Student: The target is ribosomal protein S6 from Pteridaceae, possibly just one domain of it: MPLYDCVLLLKPRVDRKVAVNVMIKLGRLIYAHKGVVTDVKSFGHIHLAYTIKKLSERFNEGHMMQMTFMAPPNLHKDLQYLNTENTLLRWILVKNKGDNWLYEQDMGDESVNSDA

The starting nanobody, numbered sequentially like the target, is: DVQLQESGGGLVQAGGSLRLSCAASGSIRSLDILGWWRQAPGKEREFVARIILGALIKLADSVKGRFTISIDSAENTLALQMNRLKPEDTAVYYCFAYDGNEYWGQGTQVTVSS

Predicted structure:
């Protein structure tokens, strides 16, 4: 059963309870497909390098979250509901191949970029 | 079917700076992950930097404090600012993008002389 990372970018002013419910709904879907959630991370509030437009609104910041899980490949079809979530600006699903560049984050160690 | 083209490589003295650019054939905003990899002669291709959803930045330990990755939305380019270059930074630098499929540029040579 493949390992995946799902990265979620939510609107900047989403209530904490709403953000938790988005993650719970995703977790329930994974378990319904006999999958297993192995990690959940929050990267907190972040600023984007570009503006994302959703409907008539423009966003240059958001809340970034990640869920790591094992699931069958056909789960991808049922993740399309994320495209209808009003609170979600963007999501990506990436197969976790164990490569350190894609699956490691600089969440608490971002001092390097500021030294330039 | 995203095509990536690197530019900005060249010869520079140690301690110098270079700025690499990567142009994408489609909107760079539609690419979920953007990054830079490099390959020195006789070595495996190694990670340099990436940015996820225009926000989450990671740099390789060997370039932290010296390199900066950025997106120029107006120019539709990914950039790599390389400062305090060392001879060990000599490599072919490849632009990378991901939208469900992986895309690679042809590479640009960076040579750092002593």
């Amino acid at each position: 059963m493949p390992l995946y990372d799902c990265v979620l970018l939510l609107k900047p002013r989403v209530d904490r309870k709403v953000a938790v419910n988005v993650m719970i709904k995703l977790g329930r879907l994974i378990y319904a497909h006999k999958g297993v959630v192995t990690d959940v991370k929050s990267f907190g509030h972040i600023h984007l390098a570009y503006t994302i437009k959703k409907l008539s609104e423009r966003f240059n910041e958001g809340h970034m979250m990640q869920m790591t899980f094992m699931a069958p490949p056909n789960l991808h079809k049922d993740l399309q509901y994320l495209n209808t979530e009003n609170t979600l600006l963007r999501w990506i699903l990436v197969k976790n191949k164990g490569d350190n560049w894609l699956y490691e984050q600089d969440m608490g160690d971002e001092s390097v970029n500021s030294d330039a | 079917d995203v095509q990536l083209q690197e530019s900005g490589g060249g010869l520079v003295q140690a301690g110098g700076s270079l700025r690499l650019s990567c142009a994408a054939s489609g909107s760079i905003r539609s690419l979920d992950i953007l990054g830079w990899w490099r390959q020195a002669p006789g070595k495996e291709r190694e990670f340099v930097a990436r940015i996820i959803l225009g926000a989450l930045i990671k740099l390789a330990d060997s370039v932290k404090g010296r390199f900066t990755i950025s997106i120029d939305s107006a120019e539709n380019t990914l950039a790599l600012q390389m400062n305090r270059l060392k001879p060990e930074d000599t490599a072919v630098y490849y632009c990378f993008a991901y939208d469900g499929n992986e895309y690679w540029g042809q590479g640009t040579q960076v040579t750092v002389s002593s």

Tutor: Every structure and every effect on binding here comes from computation, not experiment.

Student: In round one, is the R29A+G54Q nanobody a stronger binder?

Tutor: No, it is predicted to be weaker. In the starting design, R29 in CDR1 rests against target Y50, and G54 in CDR2 makes a backbone hydrogen bond with target A49. The variant has no reliable pose. Glutamine may crowd that close backbone approach, but either substitution could be responsible.

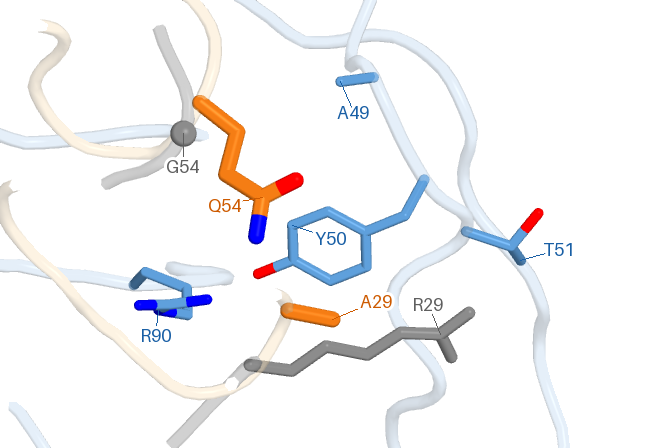
R29A+G54Q near target A49, Y50 and R90, with old side chains gray, new ones orange and target residues blue. Here and below, any dashes link polar atoms that lie close in one sampled model; a bond that most other predictions lack is treated as absent in the text.

Student: Is K58R+Y98F a gain or a loss for binding?

Tutor: Seemingly neither; the prediction is a wash. The pose shifts, and CDR2 position 58 trades a salt bridge with target E104 for a hydrogen bond to target Q66, near the like-charged K41. In CDR3, the ring at 98 moves from target V94 to I92. These exchanges may cancel, so the starting design remains the current lead.

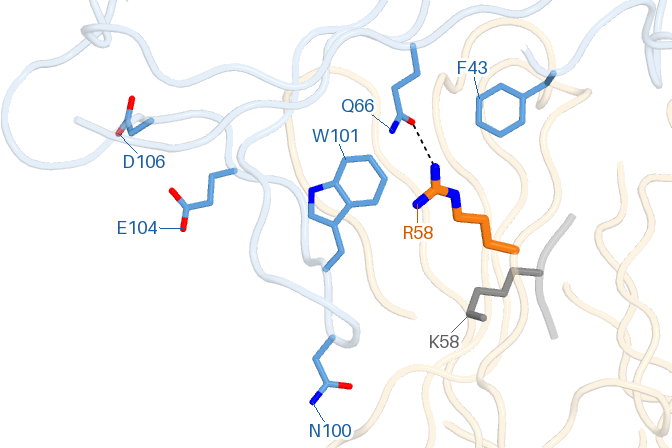
K58R with target Q66, E104 and D106.

Student: Does L31F+L56D gain or lose affinity compared with the current lead?

Tutor: It loses predicted affinity, and cannot be placed with confidence. Binder L31 only grazes the target, while L56 lies against target F43, M64 and Q105. Putting a charge on that largely greasy patch is plausibly costly, though the bulkier F31 may contribute.

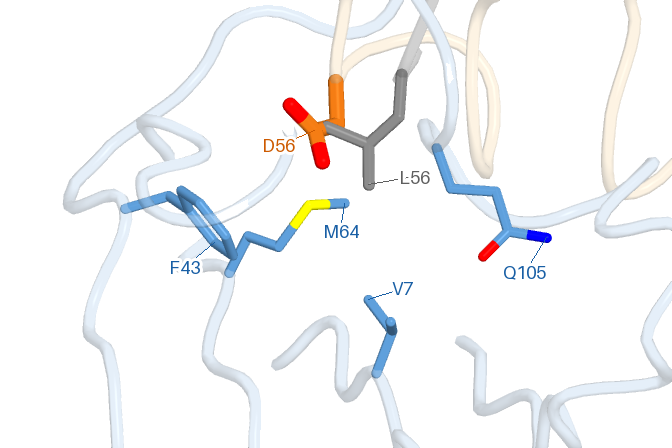
L56D with target V7, F43, M64 and Q105.

Student: Is R29I+G54F a stronger binder?

Tutor: No, it is predicted to be far weaker, with no trustworthy pose. The binder's contacts with target A49, Y50 and R90 are again at stake. Both replacements of G54 accompany losses, suggesting little room for a side chain, but position 29 changes each time too.

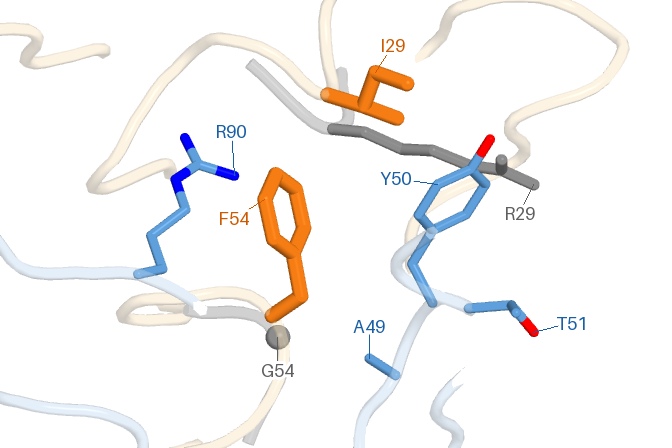
R29I+G54F with target A49, Y50 and R90.

Student: Would you call D32Q+R50F a gain or a loss?

Tutor: Neither, by the prediction. Binder position 32 loosens its contact with target I92. Position 50 gives up hydrogen bonds to the backbone of target W101 and E104, and its new ring meets L102. In the shifted pose, binder L31 bonds to target Y50 and binder L53 reaches target W91, perhaps compensating.

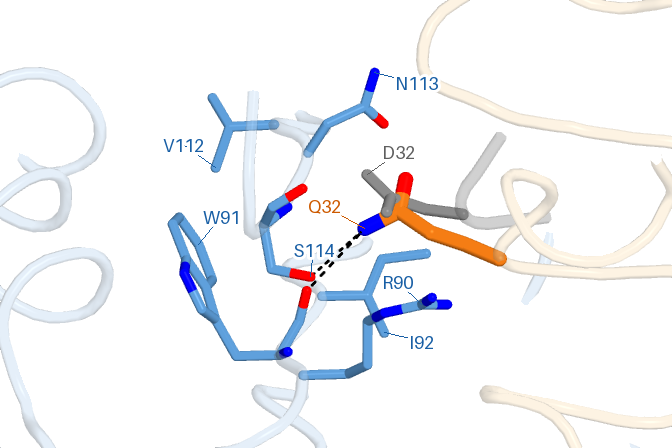
D32Q with target R90, W91, I92 and N113.

Student: Explain whether I52H+L59S gains or loses affinity.

Tutor: Neither; predicted affinity is conserved. Binder I52 only brushes the target, whereas H52 leans on target W101 and hydrogen-bonds to Y103. Position 59 loses its backbone bond to target D106. The pose moves, apparently swapping contacts around that helix without net benefit, and the current lead stands.

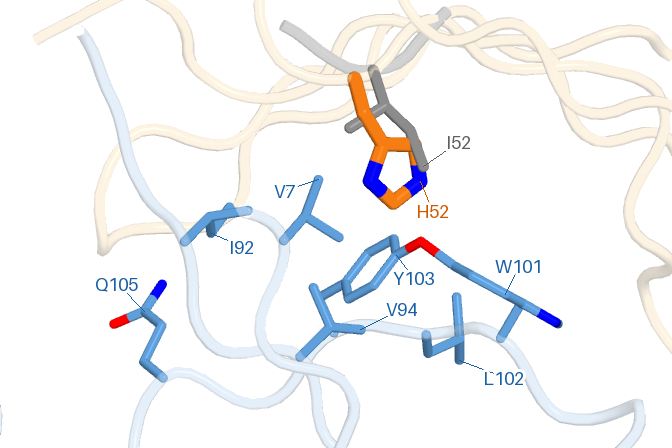
I52H with target V7, W101, L102 and Y103.

Student: Does I52L+L56M bind more strongly?

Tutor: Yes, it is predicted to, and becomes the current lead. L52 settles against target V7. M56 keeps the leucine's contacts with target F43, M64 and Q105 and adds I46, while binder L53 gains target W91. Both substitutions stay nonpolar, and their new shapes probably fit these hydrophobic strands better.

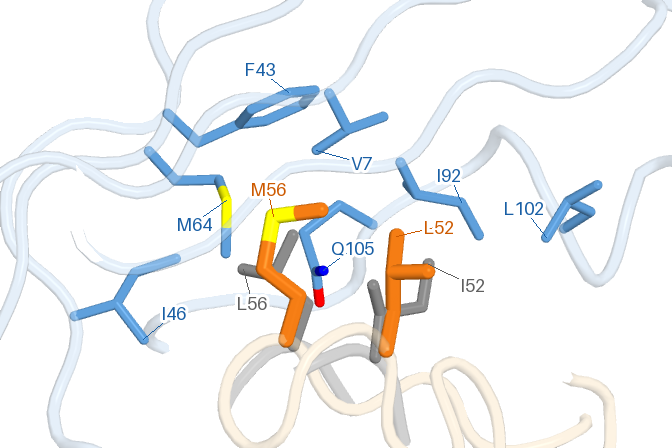
I52L+L56M with target V7, F43, I46 and M64.

Student: How about I33E+K58R: gain or loss?

Tutor: Seemingly a large loss, with no dependable pose predicted. In the current lead, I33 touches target I92 and L102, and K58 pairs with target E104 and D106. K58R is tolerated in round two, albeit in another background, so I suspect the glutamate's charge among nonpolar neighbours.

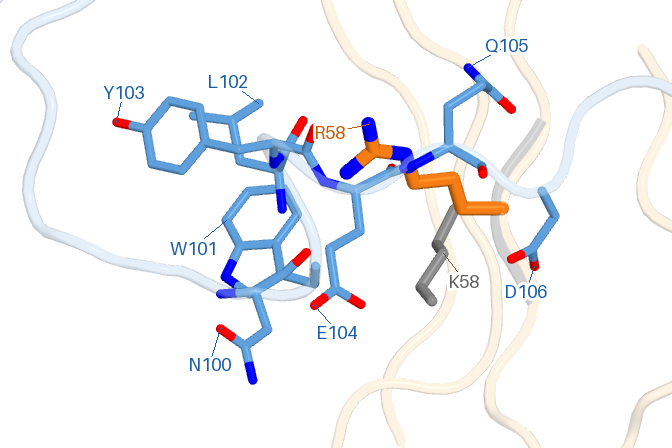
K58R, laid onto the earlier design's pose, near target Y103, E104 and D106.

Student: Does D99R+E102Q gain or lose affinity against the current lead?

Tutor: It gains predicted affinity and is carried forward. Neither original CDR3 residue holds a steady contact. In a shifted pose, R99 reaches target N113 and bonds to the backbone of S114, despite the like-charged R90 nearby. Q102 bonds to the backbone of target E104 and touches M107. Shedding two negative charges may suit this acidic tail.

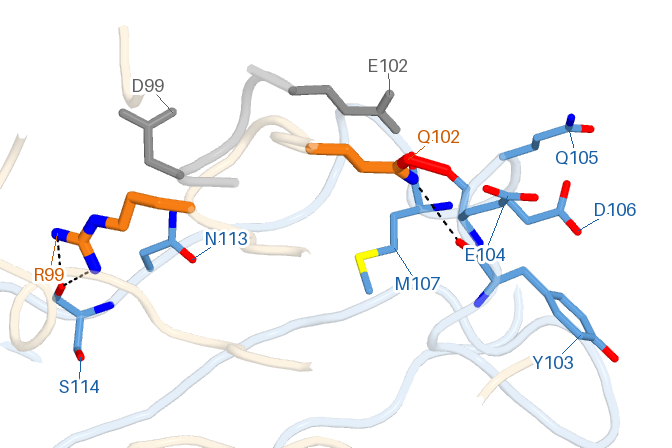
D99R+E102Q with target E104, M107, N113 and S114.

Student: Is R29T+S30R a stronger binder?

Tutor: Yes, the prediction is stronger, and both substitutions join the current lead. T29 keeps the arginine's backbone bonds to target Y50 and R90, and position 30 still only skims the target. Binder L31 gains a backbone bond to target R90, so CDR1 may sit better, though the substituted residues' contacts don't explain the gain.

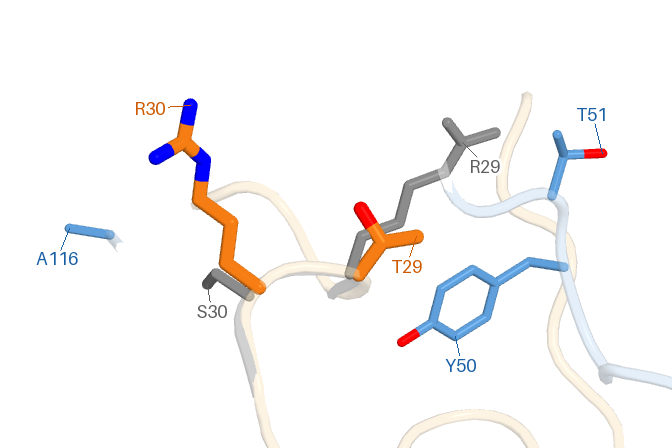
R29T+S30R with target Y50, T51 and A116.

Student: Is L52F+L53R a gain or a loss, in your view?

Tutor: A large predicted loss, leaving no credible pose. Binder L52 rests on target V7, and L53 nestles among target V7, M64, R90, W91 and I92. Arginine would bring positive charge into a mostly nonpolar site beside another arginine, and phenylalanine may add crowding.

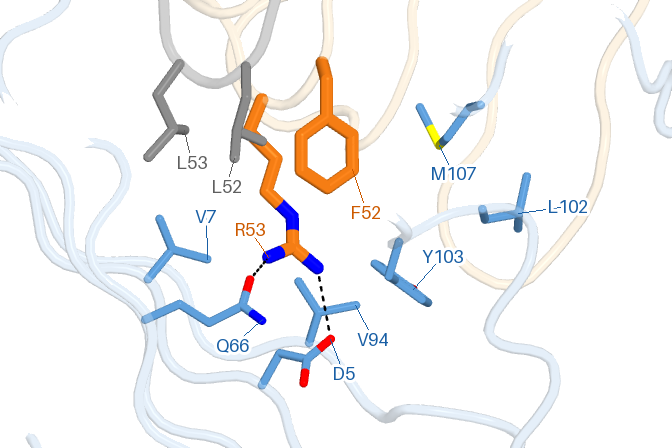
L52F+L53R with target D5, V7, Q66 and V94.

Student: Explain what D32F+I33L does to affinity.

Tutor: It sharply lowers predicted affinity. Binder D32 has a salt bridge with target R90, a hydrogen bond to N113 and contact with I92; F32 merely lies against R90. Position 33, already in light contact, now grazes only target M107. Both lose touch with target I92, which may matter.

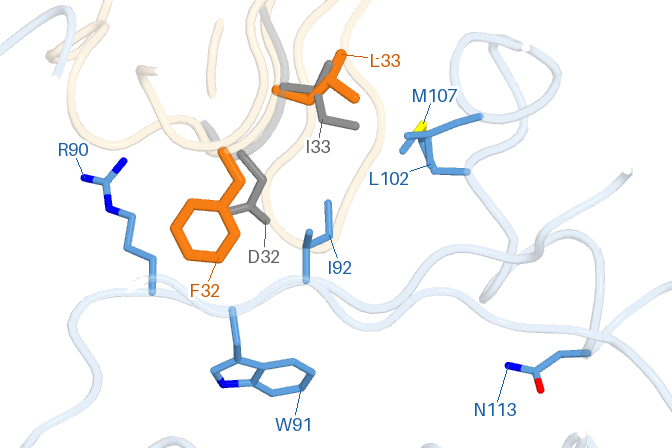
D32F+I33L with target R90, I92, M107 and N113.

Student: Does L53G+R99F bind more strongly?

Tutor: No, the modelled binding is weaker. Glycine has no side chain to fill the leucine's site and only brushes target Y50, R90 and I92. F99 loses the arginine's bond to target S114 and finds no steady partner. The pose shifts, and either loss could account for the result.

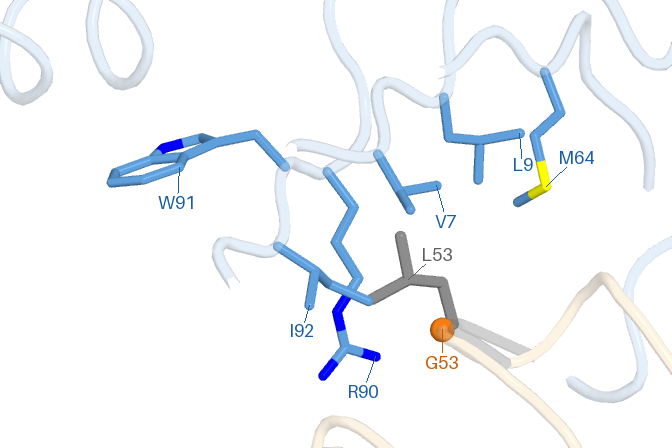
L53G with target V7, M64, R90, W91 and I92.

Student: And is L31N+R99F a gain or a loss?

Tutor: Seemingly a heavy loss in the prediction. N31 lacks the leucine's backbone bond to target R90, and F99 touches target N113 but cannot replace the bond to S114. Binder D32 also lets go of its salt bridge and of target I92, suggesting that CDR1 is unsettled. R99F features in two losses, but never alone.

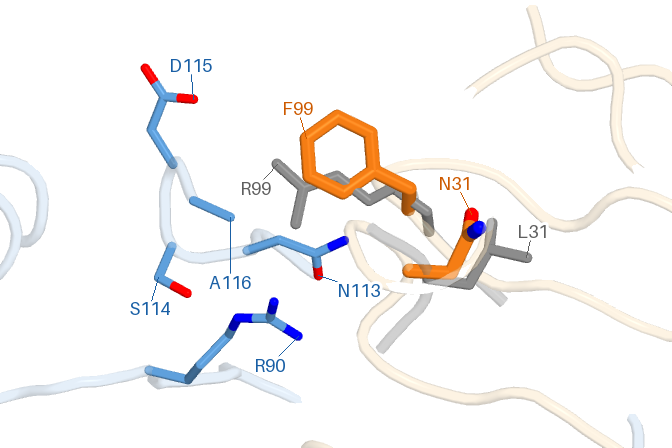
L31N+R99F with target R90, N113 and S114.

Student: Does R30M+A55P gain or lose affinity?

Tutor: It loses a great deal of predicted affinity, and its pose is uncertain. Binder R30 hardly meets the target, while A55 sits against target L9. Proline restricts the backbone and could distort the neighbouring bond from binder G54 to target A49, making it my likelier suspect.

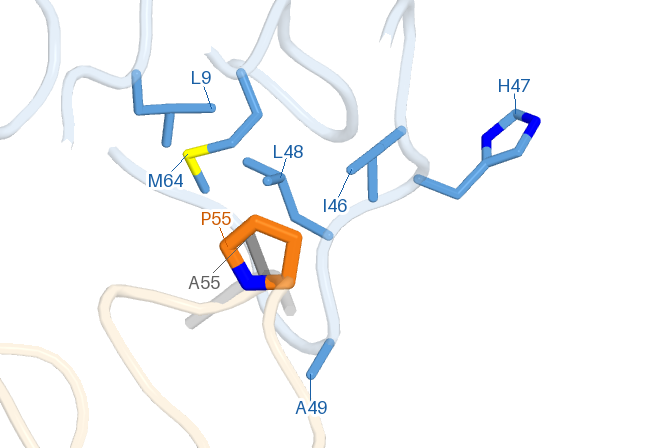
A55P with target L9, I46 and A49.

Student: Is D32I+K58I a stronger binder?

Tutor: Yes, it is predicted to be stronger and becomes the current lead. I32 gives up the salt bridge with target R90 and the hydrogen bond to N113, yet stays against I92 and N113. I58 loses the lysine's contact with target Y103. Elsewhere, binder L31 bonds to target Y50 and binder A55 reaches target I46. The salt bridge looks dispensable, and isoleucine may fit at 32 where phenylalanine is too bulky.

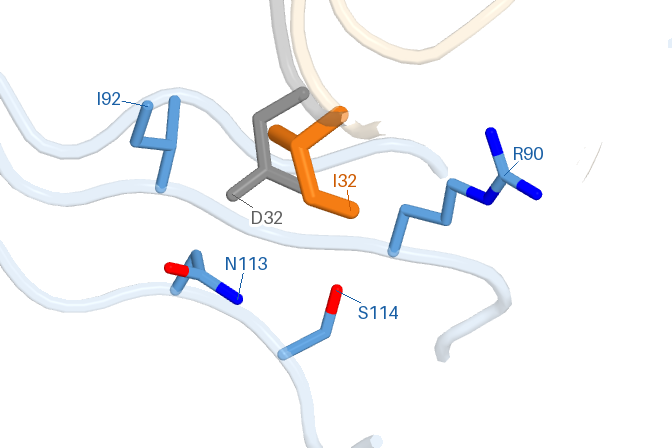
D32I with target R90, I92 and N113.

Student: Would you call T29S+Y98R a gain or a loss?

Tutor: A large loss, as computed. S29 drops the backbone bond to target Y50, and binder L31 loses its bond to target R90. R98 still reaches target M107 and S111 but abandons the tyrosine's contacts with I92 and N113. Both loops seem to loosen, so I cannot single out either substitution.

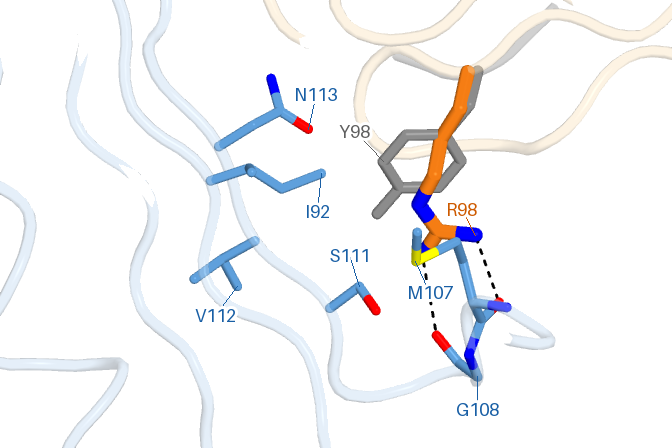
Y98R with target I92, M107, S111 and N113.

Student: Explain whether L53D+R99S gains or loses affinity.

Tutor: It loses predicted affinity by a wide margin. D53 leaves target V7, M64, R90 and W91, keeping I92 and bonding to N113. S99 loses the arginine's contacts with target D115 and A116. The pose shifts, and binder T29 detaches from target Y50 and R90. Aspartate plausibly cannot stay in the leucine's hydrophobic site.

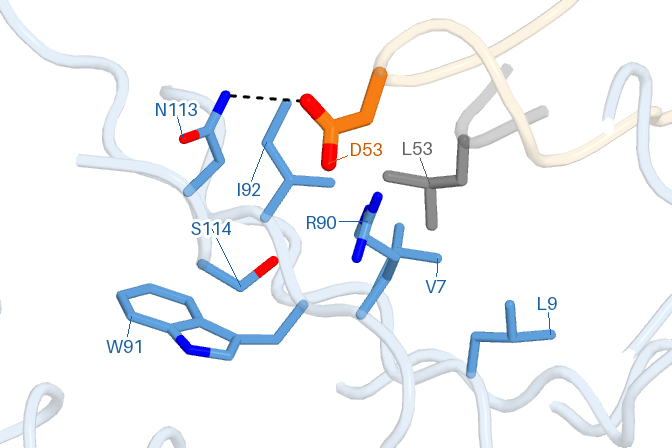
L53D with target V7, R90, W91, I92 and N113.

Student: Which design comes out best overall?

Tutor: The current lead, carrying R29T+S30R+D32I+I52L+L56M+K58I+D99R+E102Q. It has a confidently modelled interface and is predicted to bind far better than the starting design.

Its sequence is: DVQLQESGGGLVQAGGSLRLSCAASGSITRLIILGWWRQAPGKEREFVARILLGAMIILADSVKGRFTISIDSAENTLALQMNRLKPEDTAVYYCFAYRGNQYWGQGTQVTVSS

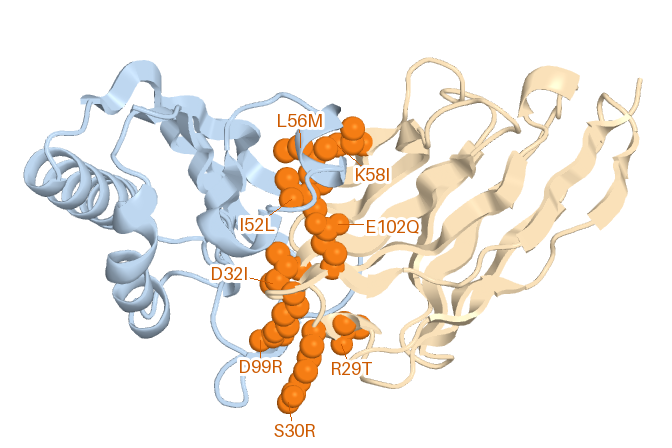
The whole final complex, with the target pale blue, the binder pale orange and side chains that differ from the start as orange spheres.

Student: What does this target want from a binder?

Tutor: The predictions favor nonpolar side chains against its strands. In CDR2, that means leucine at 53 among target V7, M64, W91 and I92, and methionine at 56 against target F43, I46 and M64. Between them, small G54 and A55 allow a backbone bond to target A49.

In CDR1, they favor T29 and L31, whose backbones bond to target Y50 and R90, with isoleucines at 32 and 33 against target I92. In CDR3, they favor Y98 spanning target I92, M107 and N113, with arginine at 99 and neutral glutamine at 102 along the acidic tail.

They disfavor charge at binder positions 33, 53 and 56, an emptied site at 53, bulk at 54, proline at 55 and arginine at 98. Because the substitutions come in pairs, each preference is an inference, but close hydrophobic fit and backbone hydrogen bonds appear to matter more here than salt bridges.